A nanobody against a bacterial DUF1919 domain-containing protein

The target is a bacterial DUF1919 domain-containing protein, and the sequence used here may be a single domain of it: MKNKNFTIISNNCWGGRVYQRYGLPYTSPTIGLLLFADEYIKFVSNMKYYLSLDLEFIPKTESRYYEYYTEKDKYYPIGVLGDIEIVFLHYKSEDEAREKWNRRKQRINWNNLIVKFNDQNRATEEHIRAFDSLPYKNKLCFVAHPVEGTESTIQFTEFQNEKFVKNDITSYKRYINIDKYLNEHRD

The starting binder is a nanobody (VHH) of 121 residues: QVQLVESGGGLVQAGGSLRLSCAASGYTPDILSMGWFRQAPGKEREGVAAMYLLVGFALYADSVKGRFTISRDKGKNTVYLQMDSLKPEDTATYYCAALVGGGGGRVKYQWGQGTQVTVSS

Here is the predicted structure of the unmutated complex.
């Protein structure tokens, strides 16, 4: 890989796995975490604003997604940036999540963003169309079902009989040459 | 400081419709979203609908999906709430709210004065 100076903004752990695949340092705050569709669209619609906010934390009883956490047998720090929530899936504590979020967001290369979404986590066609309309040059949206008239969507046809893409962490390799994509996309 | 002016409330029979409007005026900071919250007597204020203005993305409370539609004037800074198939449980004071950039690690809402919606059986 020749172009190593990119930032991936990701709604799930996919971005972190791409960094790991290439042995790259994380130049993105969206590592090892999850944003539900409503939260992610808010975030990427006003990214610099949300990144200027202090990361706070709430107990699961205060979350809009309380049911999600009651179905899990695991602790996750629940981050809050203004009116959006973030699930810190791979963090042991709020302090770890805060420290890594604050440090990694300083590494964003705003001139070489790749913004990635999918149809998981309560996403609807309206979310996918909103994402597709964002003014980012390099957008990827992984979907089980085609969304007519969109430019950022890539159908994962192995999931065409599912409600959504069940796994994009490894399956994306069958649908996109990520090495070529990362080497060709620039400012 | 942005100022919000709501209009369009009133009394309507169940199954009827109303259209609320909210206009933002004054000094024009970066308004990220505009929408409505509502509060019935003895209840907490709850979100109803919001429009994230950059891309026109709309969010709805589950209780109003399919019945309420938020829209905006293409000129910006005005949003409308079309409320169809109204039910008595929709009775509340409806407050326009704007999420305004400004920061400091806190959500910063500006609020209108509210407009009453009453749905009779």

Residues are numbered sequentially along each chain, not by an antibody scheme. All the structures and binding outcomes that follow come from computation, and none has been measured.

The starting design meets the target through all three of its CDR loops. In CDR1, L32 rests against the target's N46 and Y49. In CDR2, Y52 lies against the target's K42 and hydrogen-bonds to its D83. The rest of that loop spreads over helical surface and an adjoining loop: L54 meets the target's S45, V55 its L134, F57 its I41, H127 and A130, and L59 its D38 and K42. From CDR3, V107 sits against the target's G82.

Each step makes one or two substitutions in the running best, which is initially the starting design, and is compared with it.

Step 1. V107S, in CDR3, ranks lower than the starting design. Valine lies against the target's G82, a loop residue whose lack of a side chain leaves its backbone open to contact. Serine is smaller and polar, so it probably covers that spot less well. The variant cannot be placed on the target with confidence, which leaves its new contacts unknown. V107 stays.

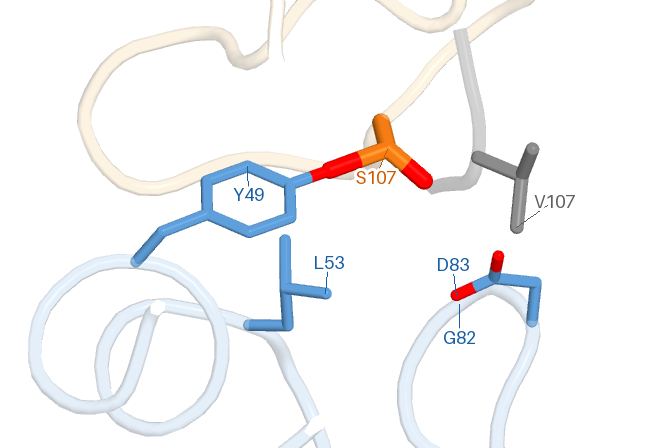
V107S near the target's Y49, L53, G82 and D83, with the old side chain in gray, the new one in orange and target residues in blue. Each close-up shows one of several predicted models, with close polar atoms joined by dashes; the discussion ignores those that don't recur across predictions.

Step 2. L59P in CDR2 and L99W in CDR3 together come out behind in the prediction. Beforehand, L59 contacts the target's D38 and K42, while L99 only grazes its Y49, Y50 and D83. No reliable arrangement emerges for the variant. Proline could distort the backbone, and tryptophan could be too bulky, but their effects cannot be separated. Neither is kept.

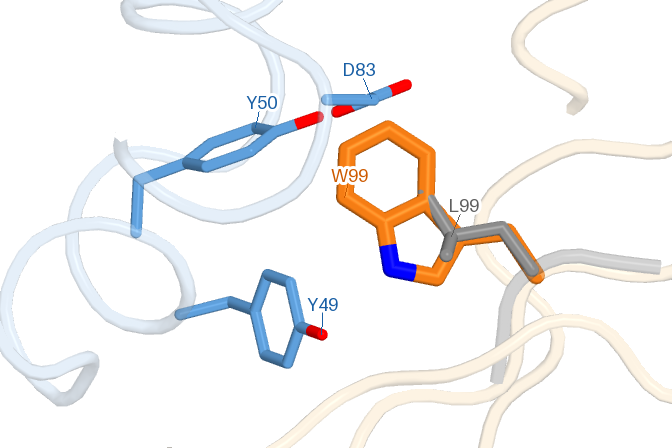
L99W beside the target's Y49, Y50 and D83, with the variant laid onto the earlier design's pose.

Step 3. L32I, in CDR1, is predicted to bind far better. Both side chains touch the target's N46 and Y49, so the contacts alone do not explain the gain. Isoleucine is the same size as leucine but branches closer to the backbone, which may improve the fit against the tyrosine ring or steady the binder's loop. This design becomes the running best.

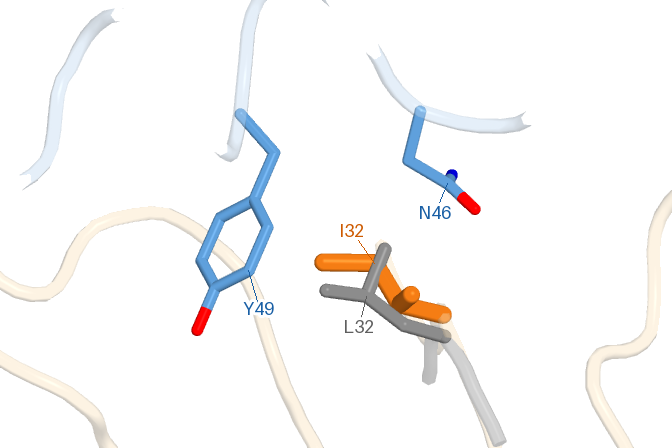
L32I next to the target's N46 and Y49.

Step 4. With G105L, in CDR3, predicted affinity is far lower. In the running best, G105 forms a backbone-to-backbone hydrogen bond with the target's loop residue D54. With leucine that bond is gone, and the new side chain merely brushes the target's S52 and L53. The binder's L99 also loses its contact with the target's Y49. Leucine seems too large for a place where two backbones approach so closely, and it is discarded.

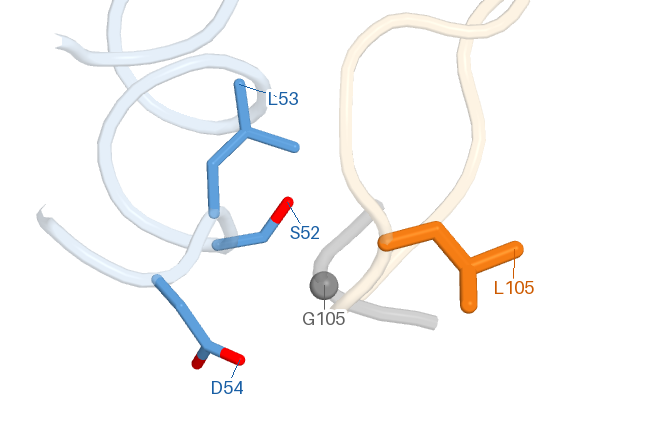
G105L with the target's S52, L53 and D54.

Step 5. G105V, at the same CDR3 position, ranks far lower than the running best. The variant's placement is uncertain, so the fate of the hydrogen bond to the target's D54 cannot be read. Valine is smaller than leucine, but it carries two methyl groups close to the backbone and may still crowd the approach. Glycine remains.

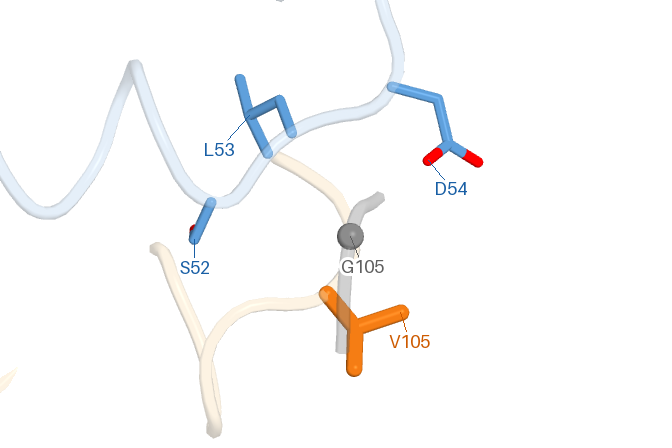
G105V with the target's S52, L53 and D54.

Step 6. Y52M, in CDR2, is predicted to bind worse. Methionine preserves the contact with the target's K42 but cannot reproduce the tyrosine's hydrogen bond to D83. Elsewhere, the binder's F57 picks up a contact with the target's E126. One reading is that the flexible methionine gives up an interaction without adding enough local packing in return. The running best is unchanged.

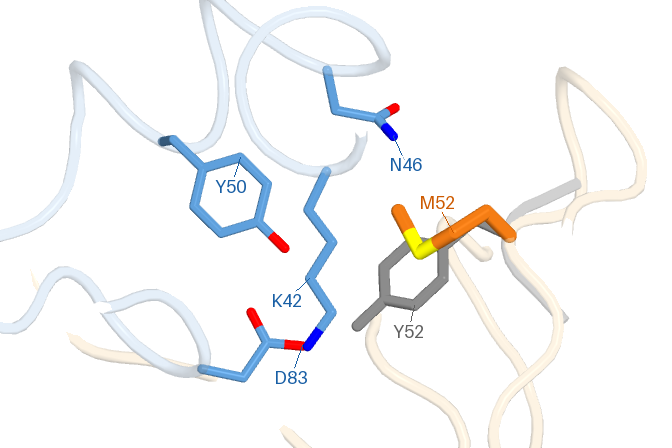
Y52M among the target's K42, N46, Y50 and D83.

Step 7. F57L in CDR2, combined with G101P in CDR3, comes out ahead in the prediction. In the running best, F57 touches the target's D38, I41 and H127. Leucine keeps I41 and H127 and exchanges D38 for E126, so it still bridges two helical stretches with a smaller nonpolar group. Position 101 makes only glancing contact with the target's Y49 before and after, though proline may stiffen the loop. Neither substitution can be credited alone, and both are carried forward.

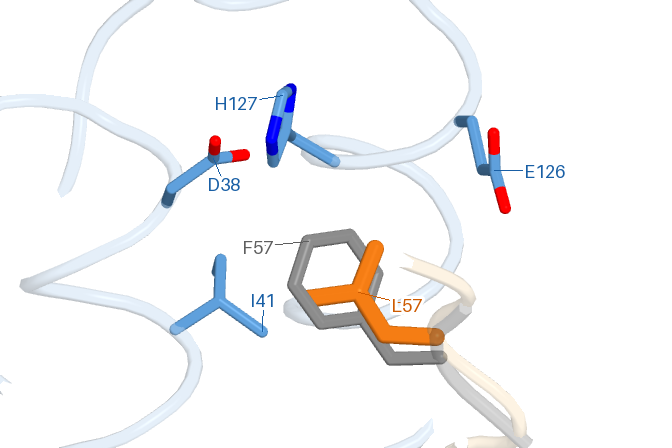
F57L with the target's D38, I41, E126 and H127.

Step 8. G105Y, in CDR3, is predicted to destabilize the complex greatly. The glycine it replaces still holds the backbone hydrogen bond to the target's D54, whereas the variant has no dependable binding geometry. As with leucine and valine, the likely difficulty is lack of room, here for a whole aromatic ring. The substitution is dropped.

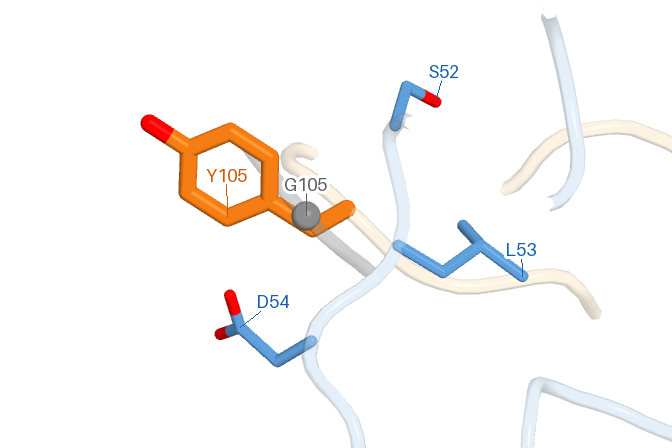
G105Y with the target's S52, L53 and D54.

Step 9. Y52I, in CDR2, ranks higher. Like methionine, isoleucine keeps the contact with the target's K42 and gives up the hydrogen bond to D83. Unlike methionine, it also reaches the target's I41, and the binder's L57 gains a contact with the target's A130. The hydrogen bond is therefore dispensable in the prediction, apparently when a compact hydrophobic side chain supplies better packing. This variant is the new running best.

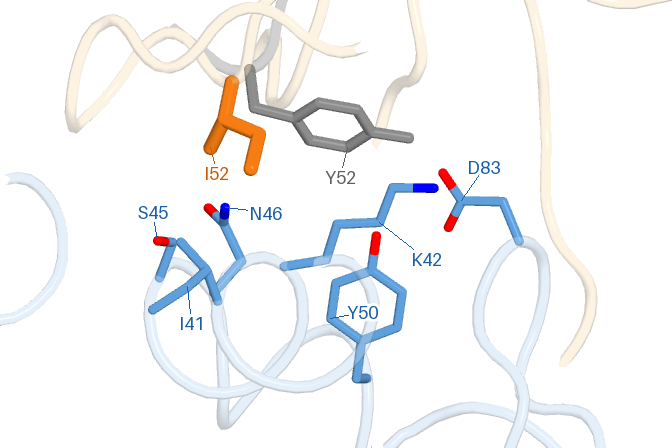
Y52I among the target's I41, K42, S45, N46, Y50 and D83.

Step 10. V107E, in CDR3, falls far behind in the prediction. Valine's contact with the target's G82 has no trustworthy counterpart, because the variant's position is unresolved. A carboxylate is costly to remove from water, and the target's neighboring D83 could repel it. Together with the serine result, this suggests that the spot prefers a nonpolar group. Valine is retained.

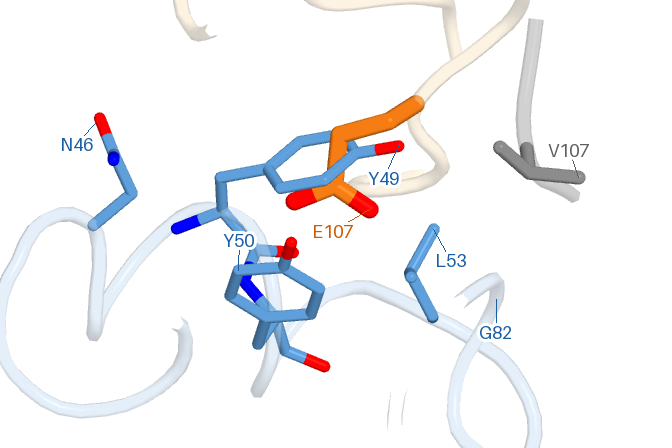
V107E near the target's N46, Y49, Y50, L53 and G82, with the variant laid onto the earlier design's pose.

Step 11. G105A, in CDR3, is predicted to bind better. Alanine keeps the backbone hydrogen bond to the target's D54 and adds packing against that same residue. There appears to be room for a methyl group, though not for the larger side chains tried here. The binder's framework residue K65 also comes close to the target's R64, a pairing of positive charges that is unlikely to help. A105 joins the running best.

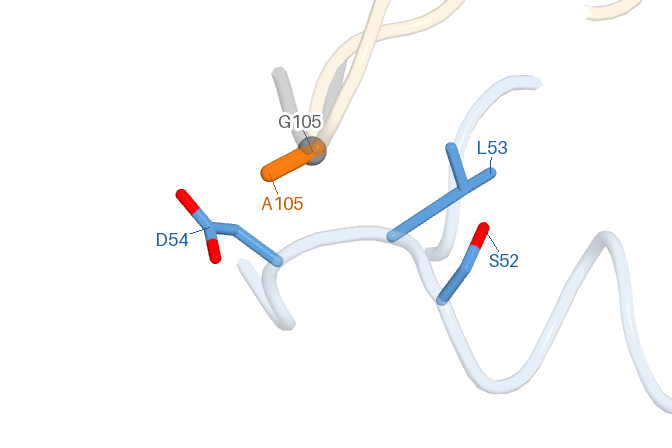
G105A with the target's S52, L53 and D54.

Step 12. For L59F, in CDR2, predicted affinity is lower. Phenylalanine touches the target's D38 and K42 just as leucine does, but the binder's L57 loses its contact with the target's H127. The larger ring may nudge the loop out of place. The like-charge approach between the binder's K65 and the target's R64 also disappears, evidently without making up the difference. L59 stays.

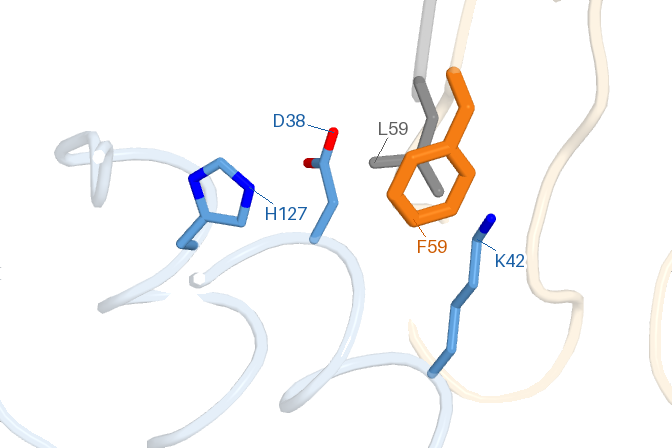
L59F beside the target's D38, K42 and H127.

Step 13. L59I in CDR2, paired with Y109F in CDR3, ranks far lower. In the running best, L59 lies against the target's D38 and K42, and Y109 is in slight contact with its D83. The variant is not confidently positioned. Both substitutions look mild, one moving a branch point and the other removing a hydroxyl, yet either or both could be responsible. Neither is carried forward.

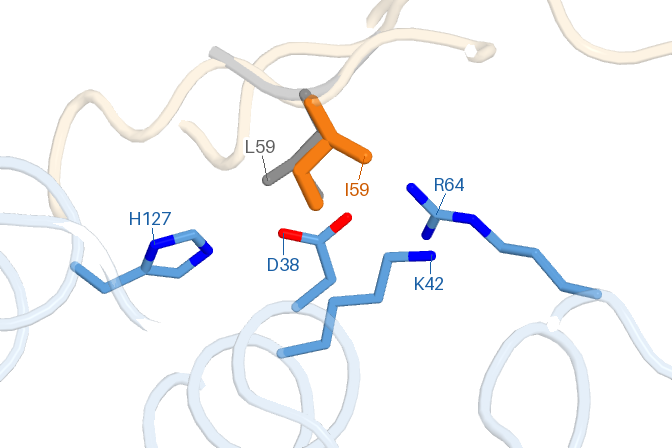
L59I near the target's D38, K42, R64 and H127, with the variant laid onto the earlier design's pose.

Step 14. L54D, in CDR2, is predicted to bind far worse. The binder's leucine rests on the target's helical S45, and no credible placement is found for the aspartate variant. Although serine is polar, the substitution probably trades useful nonpolar coverage for a charge that is hard to bury. Leucine is kept.

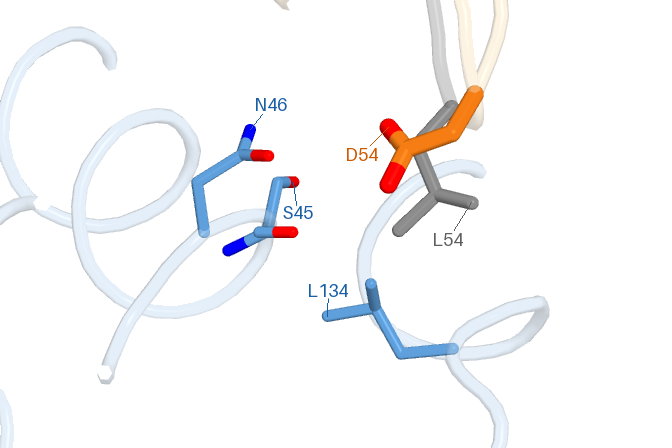
The binder's L54D near the target's S45, N46 and L134, with the variant laid onto the earlier design's pose.

Step 15. I52E, in CDR2, comes out far behind in the prediction. Isoleucine contacts the target's I41 and K42, while the variant's contacts are too uncertain to describe. Glutamate might seem a natural partner for lysine, but lysine also has a long hydrocarbon stem. That stem and I41 plausibly form a nonpolar surface that suits isoleucine better. I52 remains.

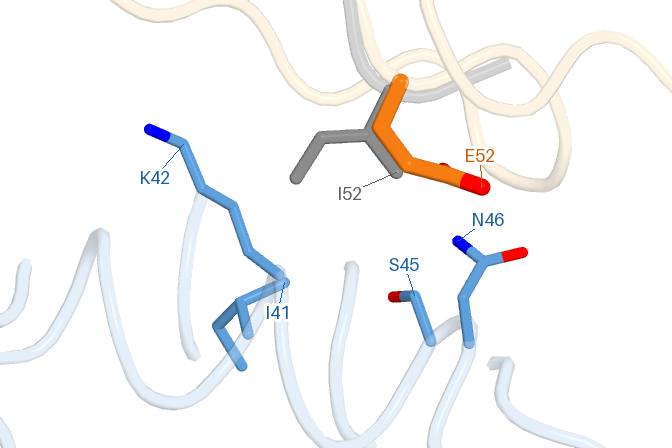
I52E near the target's I41, K42, S45 and N46, with the variant laid onto the earlier design's pose.

The best design overall is the one from step 11, which carries L32I, Y52I, F57L, G101P and G105A. It ranks far higher than the starting design, and its interface is predicted with confidence. Its sequence is: QVQLVESGGGLVQAGGSLRLSCAASGYTPDIISMGWFRQAPGKEREGVAAMILLVGLALYADSVKGRFTISRDKGKNTVYLQMDSLKPEDTATYYCAALVPGGGARVKYQWGQGTQVTVSS

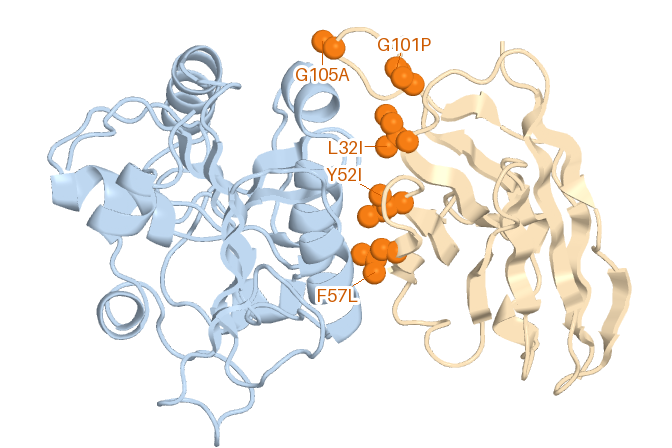
The whole final complex, with the target in pale blue, the binder in pale orange and side chains that differ from the start as orange spheres.

For this target, the predictions favor closely fitted aliphatic side chains, even against polar or charged residues. In CDR1, isoleucine at 32 is preferred to leucine against the target's N46 and Y49. In CDR2, they favor isoleucine at 52 against the target's I41 and K42, leucine at 54 against its S45, and leucine at 59 against its D38 and K42. The binder's L57 spans the target's I41, E126, H127 and A130, although it was tested only alongside P101. The binder's V55 covers the target's A130 and L134 and was never varied.

In CDR3, the predictions favor alanine at 105, which adds packing while preserving the backbone hydrogen bond to the target's D54, and valine at 107 against the target's G82. The binder's L99 adds contact with the target's Y49. The predictions argue against acidic side chains at binder positions 52, 54 and 107, serine at 107, methionine at 52, phenylalanine at 59, and side chains larger than alanine at 105.